The target is a DUF6966 domain-containing protein from Gammaproteobacteria, and the sequence used may be a single domain of it. The site consists mainly of two helical stretches and the short loop between them. The binder is a 119-residue nanobody (VHH).

Target sequence: MKNVTLLISEIEKIIELLVSVGETNWVGSFNNFRQKLDSTNAENLETLRSEILRVYGGMGSFSDLVLYEQGQPMIKENQKLDELRTELFRILNDR

Starting binder: QVQLQESGGGLVQPGGSLRLSCAASGFTISSKVMYWVRQAPEKGLEWVSTILENDDATYYKDSVKGRFTVSRDNAKNTLYLQMNSLKPEDAAQYYCATGGNGLSNFDYRGQGTQVTVSS

All structures and outcomes here are computed, and none has been tested by experiment. Residues are numbered sequentially along each chain, without an antibody numbering scheme. Each design edits the baseline, the best binder up to that point.

## Design 1

L52I in CDR2 is combined with N101G, L103I and F106L in CDR3. Binder Leu52 rests against target Ile15 and Asn31, and Leu103 against target Val21 and Gly22, while Asn101 and Phe106 graze the target loop. Introducing these edits decreases predicted affinity. Ile52 loses target Ile15, and hydrogen bonds to target Val21, Glu23 and Thr24 disappear. Poorer pairing with the loop may be responsible, but no single edit can be blamed.

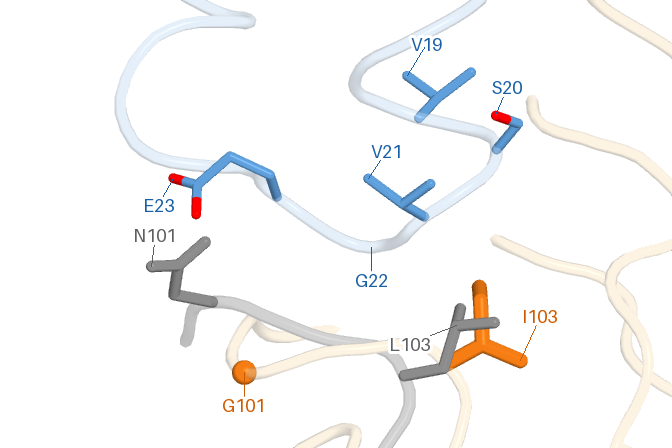
L103I and N101G near target Val19 to Glu23, with old side chains gray, new ones orange and target residues blue. In every panel, a dashed line is a polar contact in that particular model; only those that persist from model to model count as bonds in the text.

## Design 2

G99R replaces a CDR3 glycine that lightly touches target Thr24. Set against the baseline, the variant is predicted to be a far weaker binder. It cannot be placed reliably on the target, suggesting that arginine needs more room than this position offers.

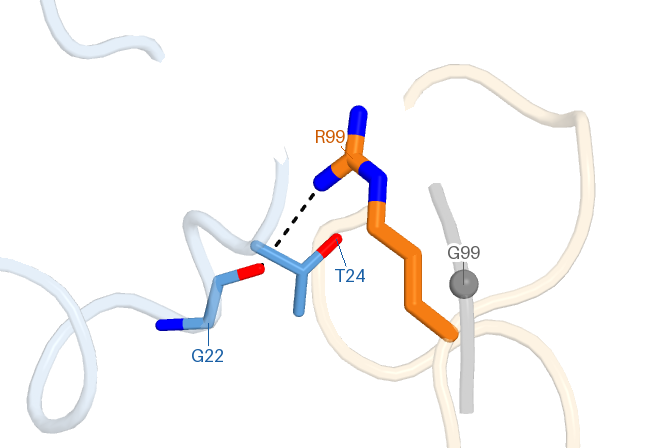
G99R beside target Gly22 and Thr24.

## Design 3

E53P changes a CDR2 glutamate whose backbone hydrogen-bonds to target Asn31. Following this edit, the modelled complex is more stable, and E53P enters the baseline. Proline only brushes target Asn31 and Gln35, but binder Val33 now packs against target Thr24, and binder Tyr35 moves its hydrogen bond there from target Glu23. Proline restricts the backbone and may hold CDR2 in a favorable shape.

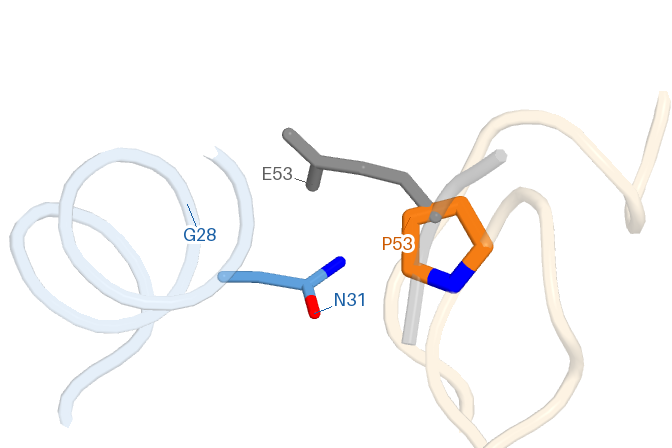
E53P beside target Gly28 and Asn31.

## Design 4

V33I, L52I, D55Y and L103I are made together. In the baseline, Val33 of CDR1 contacts target Thr24 and Val27, Leu52 meets target Asn31, Asp55 forms a salt bridge with target Arg34, and Leu103 pairs backbones with target Val21. Introducing the edits lowers computed affinity. Tyr55 lies against target Gln35, but the salt bridge and the Val21 hydrogen bond are gone, and Ile33 keeps only target Val27. The new packing probably fails to repay these losses.

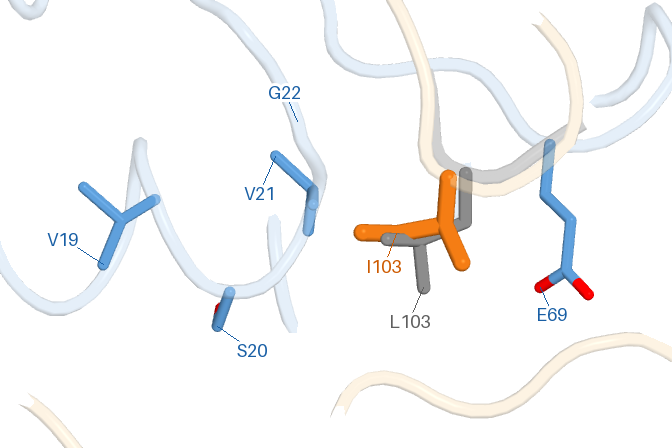
L103I near target Ser20, Val21 and Gly22.

## Design 5

A57D alters a CDR2 alanine at the edge of target Arg34, and G102N a CDR3 glycine that pairs backbones with target Gly22. The variant is a weaker predicted binder than the baseline. Asp57 gains a salt bridge to Arg34 and Asn102 keeps the pairing, but binder Val33, Tyr35 and Gly99 lose interactions with target Thr24. The added charge pair apparently does not offset the other changes.

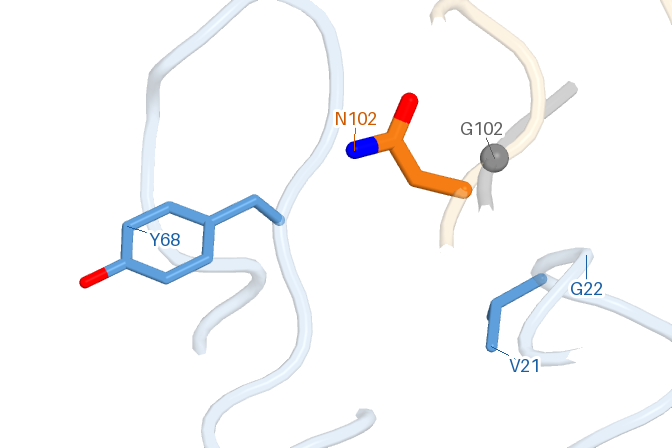
G102N near target Val21, Gly22 and Tyr68.

## Design 6

N54F replaces a CDR2 asparagine in marginal contact with target Gln35. Following the edit, the modelled complex is about equally stable, and the baseline stands. The ring packs against Gln35, while binder Gly100 loses its hydrogen bond to target Thr24 and binder Tyr35 switches from Thr24 to the backbone of target Val19. Gains and losses may cancel.

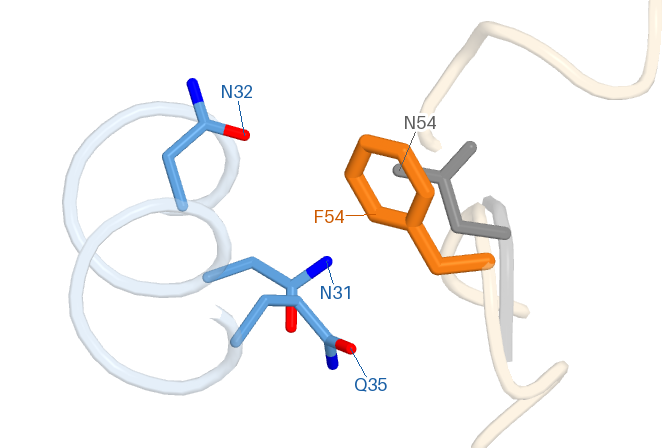
N54F beside target Asn31, Asn32 and Gln35.

## Design 7

L52I is made alone, at the leucine resting on target Asn31. Introducing it sharply decreases predicted affinity. Ile52 touches both target Val27 and Asn31, yet binder Val33, Tyr35 and Gly99 lose interactions with target Thr24. Isoleucine branches closer to the backbone than leucine, which may alter how the binder seats despite their equal size.

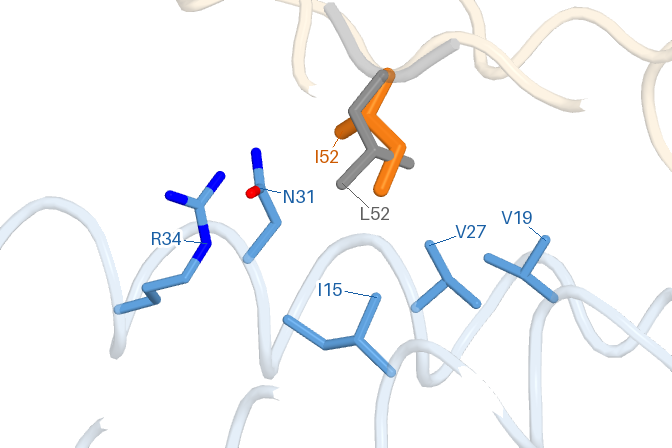
L52I among target Ile15, Val19, Val27, Asn31 and Arg34.

## Design 8

Y59I replaces a CDR2 tyrosine spanning target Ile15, Glu16 and Val19. Compared with the baseline, the variant is expected to bind more weakly. Ile59 retains Glu16 and Val19 but loses Ile15, so the broad ring probably covers this helix face better.

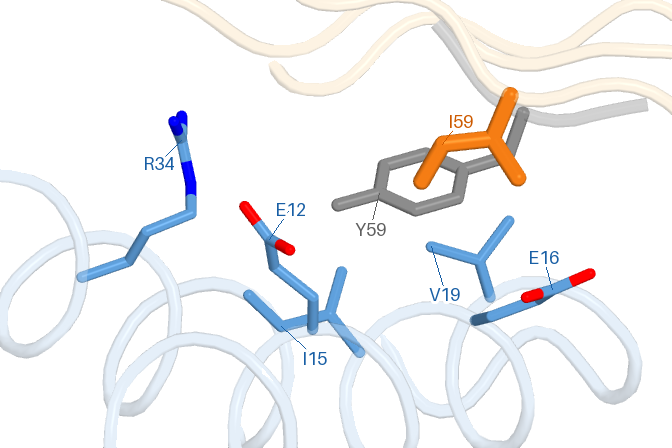
Y59I facing target Ile15, Glu16 and Val19.

## Design 9

L52I is paired with N101G. Leu52 contacts target Asn31, and Asn101 skims target Gly22 to Thr24. Following these edits, the complex is predicted to be much less stable. No dependable binding arrangement emerges. L52I is already costly alone, so the contribution of N101G is unclear.

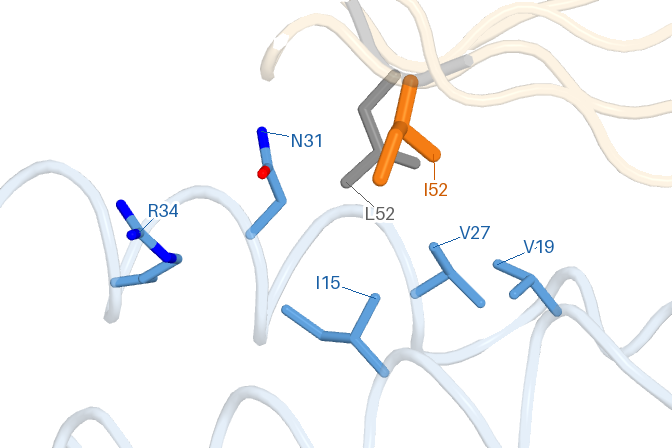
L52I with target Ile15, Val27 and Asn31.

## Design 10

N101H changes the same asparagine, loosely adjoining target Gly22 to Thr24. Introducing it leaves predicted affinity essentially unchanged, and the edit is not kept. His101 packs against and hydrogen-bonds to target Glu23 and Asn25, and binder Gly100 also bonds to Asn25. Hydrogen bonds to target Thr24 are lost, however, suggesting an even exchange.

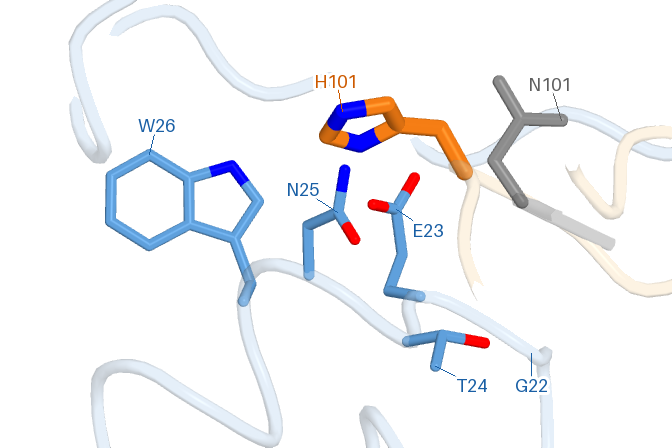
N101H near target Glu23, Thr24 and Asn25.

## Design 11

Y59M and G99N replace the tyrosine covering target Ile15, Glu16 and Val19 and the glycine whose backbone now bonds to target Thr24. The variant is a far weaker predicted binder than the baseline. Its placement on the target is uncertain. Both loss of the ring and crowding at binder position 99 would fit earlier designs, but their effects are not separated.

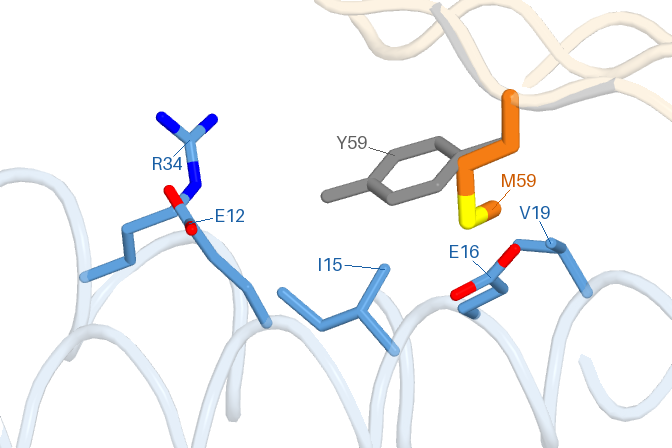
Y59M overlaid on the baseline pose, near target Ile15, Glu16 and Val19.

## Design 12

P53H and G102W alter the proline bordering target Asn31 and Gln35 and the glycine paired with target Gly22. Following the edits, the modelled complex is much less stable. His53 reaches target Gly28 and Asn32, and Trp102 adds target Tyr68, but binder Val33 and Tyr35 lose interactions with target Thr24. Added bulk or the loss of proline's rigidity may outweigh the new contacts.

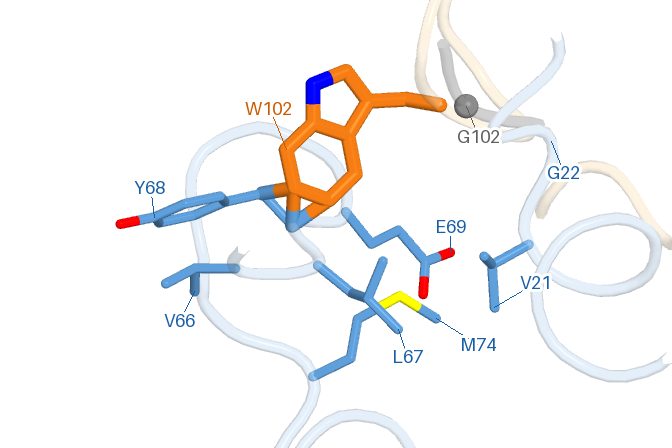
G102W near target Val21, Gly22 and Tyr68.

## Design 13

K32S, N54F, A57Q and S104N span all three CDRs. Lys32 has no persistent target contact, while Asn54 grazes target Gln35, Ala57 target Arg34, and Ser104 target Glu69 and Gln70. Introducing the set increases predicted affinity, and all four edits join the baseline. Phe54 packs against Gln35, and hydrogen bonds to target Thr24 give way to ones with target Val19 and Asn25. N54F alone is neutral, so the gain likely needs at least one other edit, though the contacts do not reveal which.

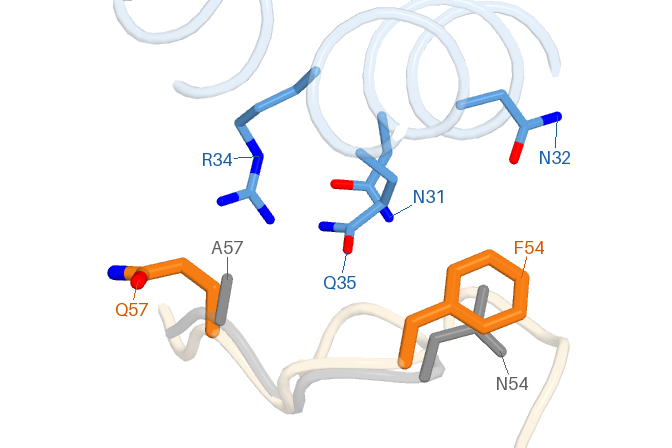
N54F and A57Q near target Asn31, Asn32, Arg34 and Gln35.

## Design 14

I29F and Y35T both lie in CDR1. Ile29 makes no lasting target contact, whereas Tyr35 touches target Val19, Gly22 and Thr24 and bonds to the Val19 backbone. The variant is a stronger predicted binder and becomes the baseline. Phe29 stays off the interface and Thr35 just reaches Thr24, but binder Trp47 takes over the Val19 hydrogen bond and binder Gly99 regains its bond to Thr24. The smaller threonine may let its neighbors settle, although Phe29 could also help by shaping CDR1.

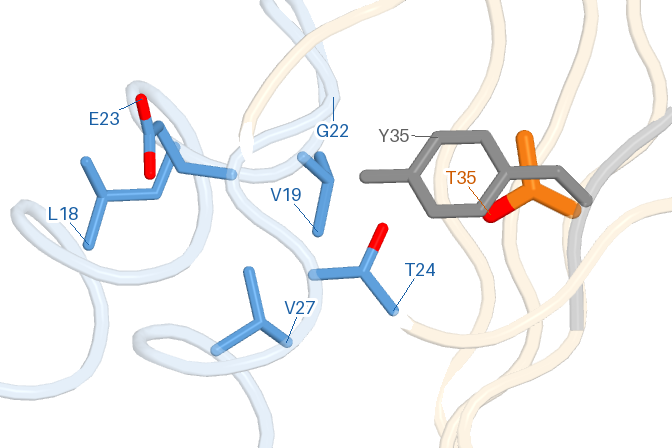
Y35T near target Val19, Gly22 and Thr24.

## Design 15

N101R replaces an asparagine in slight contact with target Gly22 and Glu23. Following the edit, the computed complex is about as stable as before, and the baseline is retained. Arg101 pairs backbones with Gly22 but forms no salt bridge with Glu23, which may explain why its charge adds little.

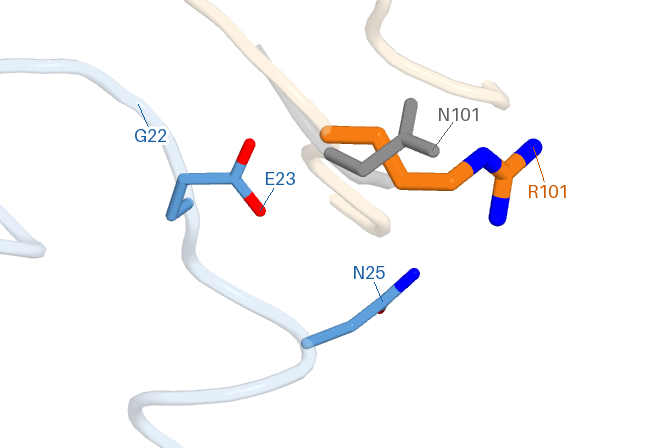
N101R beside target Gly22, Glu23 and Asn25.

## Design 16

F106R changes a CDR3 phenylalanine that lightly meets target Gly22 and Thr24. Introducing it greatly decreases predicted affinity. No well-defined complex results, so contacts offer no explanation. The ring may support the shape of CDR3 in a way that a flexible, charged side chain cannot.

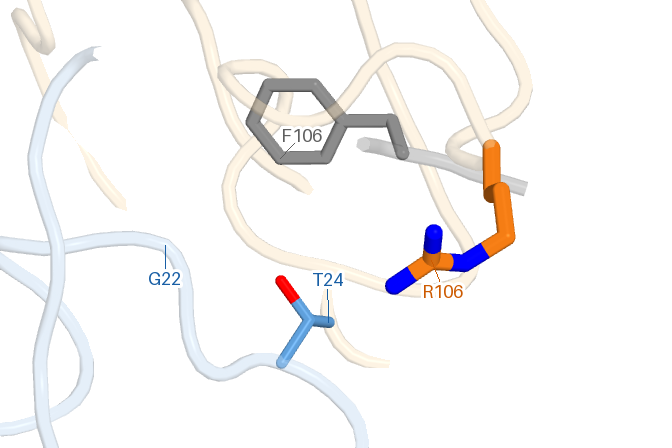
F106R overlaid on the baseline pose, near target Gly22 and Thr24.

## The final binder and the target's preferences

Design 14 is the best overall, carrying I29F, K32S, Y35T, E53P, N54F, A57Q and S104N. It is predicted to bind far better than the starting binder, with a confidently modelled interface.

Final binder: QVQLQESGGGLVQPGGSLRLSCAASGFTFSSSVMTWVRQAPEKGLEWVSTILPFDDQTYYKDSVKGRFTVSRDNAKNTLYLQMNSLKPEDAAQYYCATGGNGLNNFDYRGQGTQVTVSS

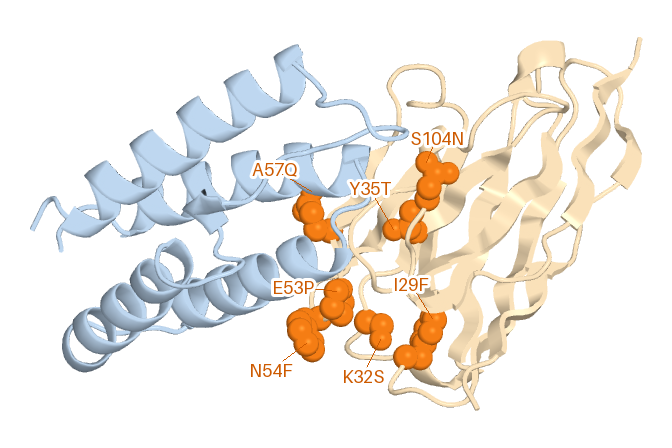
The final complex, with the target pale blue, the binder pale orange and side chains that differ from the start as orange spheres.

The predictions favor a binder whose CDR3 backbone, at Gly99, Gly100, Gly102 and Leu103, hydrogen-bonds along target Val21 to Asn25. On the first helical stretch, they favor aromatic cover from framework Trp47 and CDR2 Tyr59, which join binder Thr50 around target Val19. On the second, binder Val33 meets target Thr24 and Val27, Leu52 fits against target Asn31, and acidic Asp55 pairs with target Arg34. Proline is favored at binder position 53, while Phe54 and the small Thr35 are supported only in combination with other edits.

The predictions disfavor isoleucine at binder position 52, loss of the ring at 59, larger residues at 99 and arginine at 106. Replacements at 33, 55, 102 and 103 also fare poorly, though only tested alongside other edits, and histidine or arginine at 101 brings no gain. Extra side-chain contacts alone are not enough: the favored binder preserves both its backbone pairing with the target loop and its fit against the helices.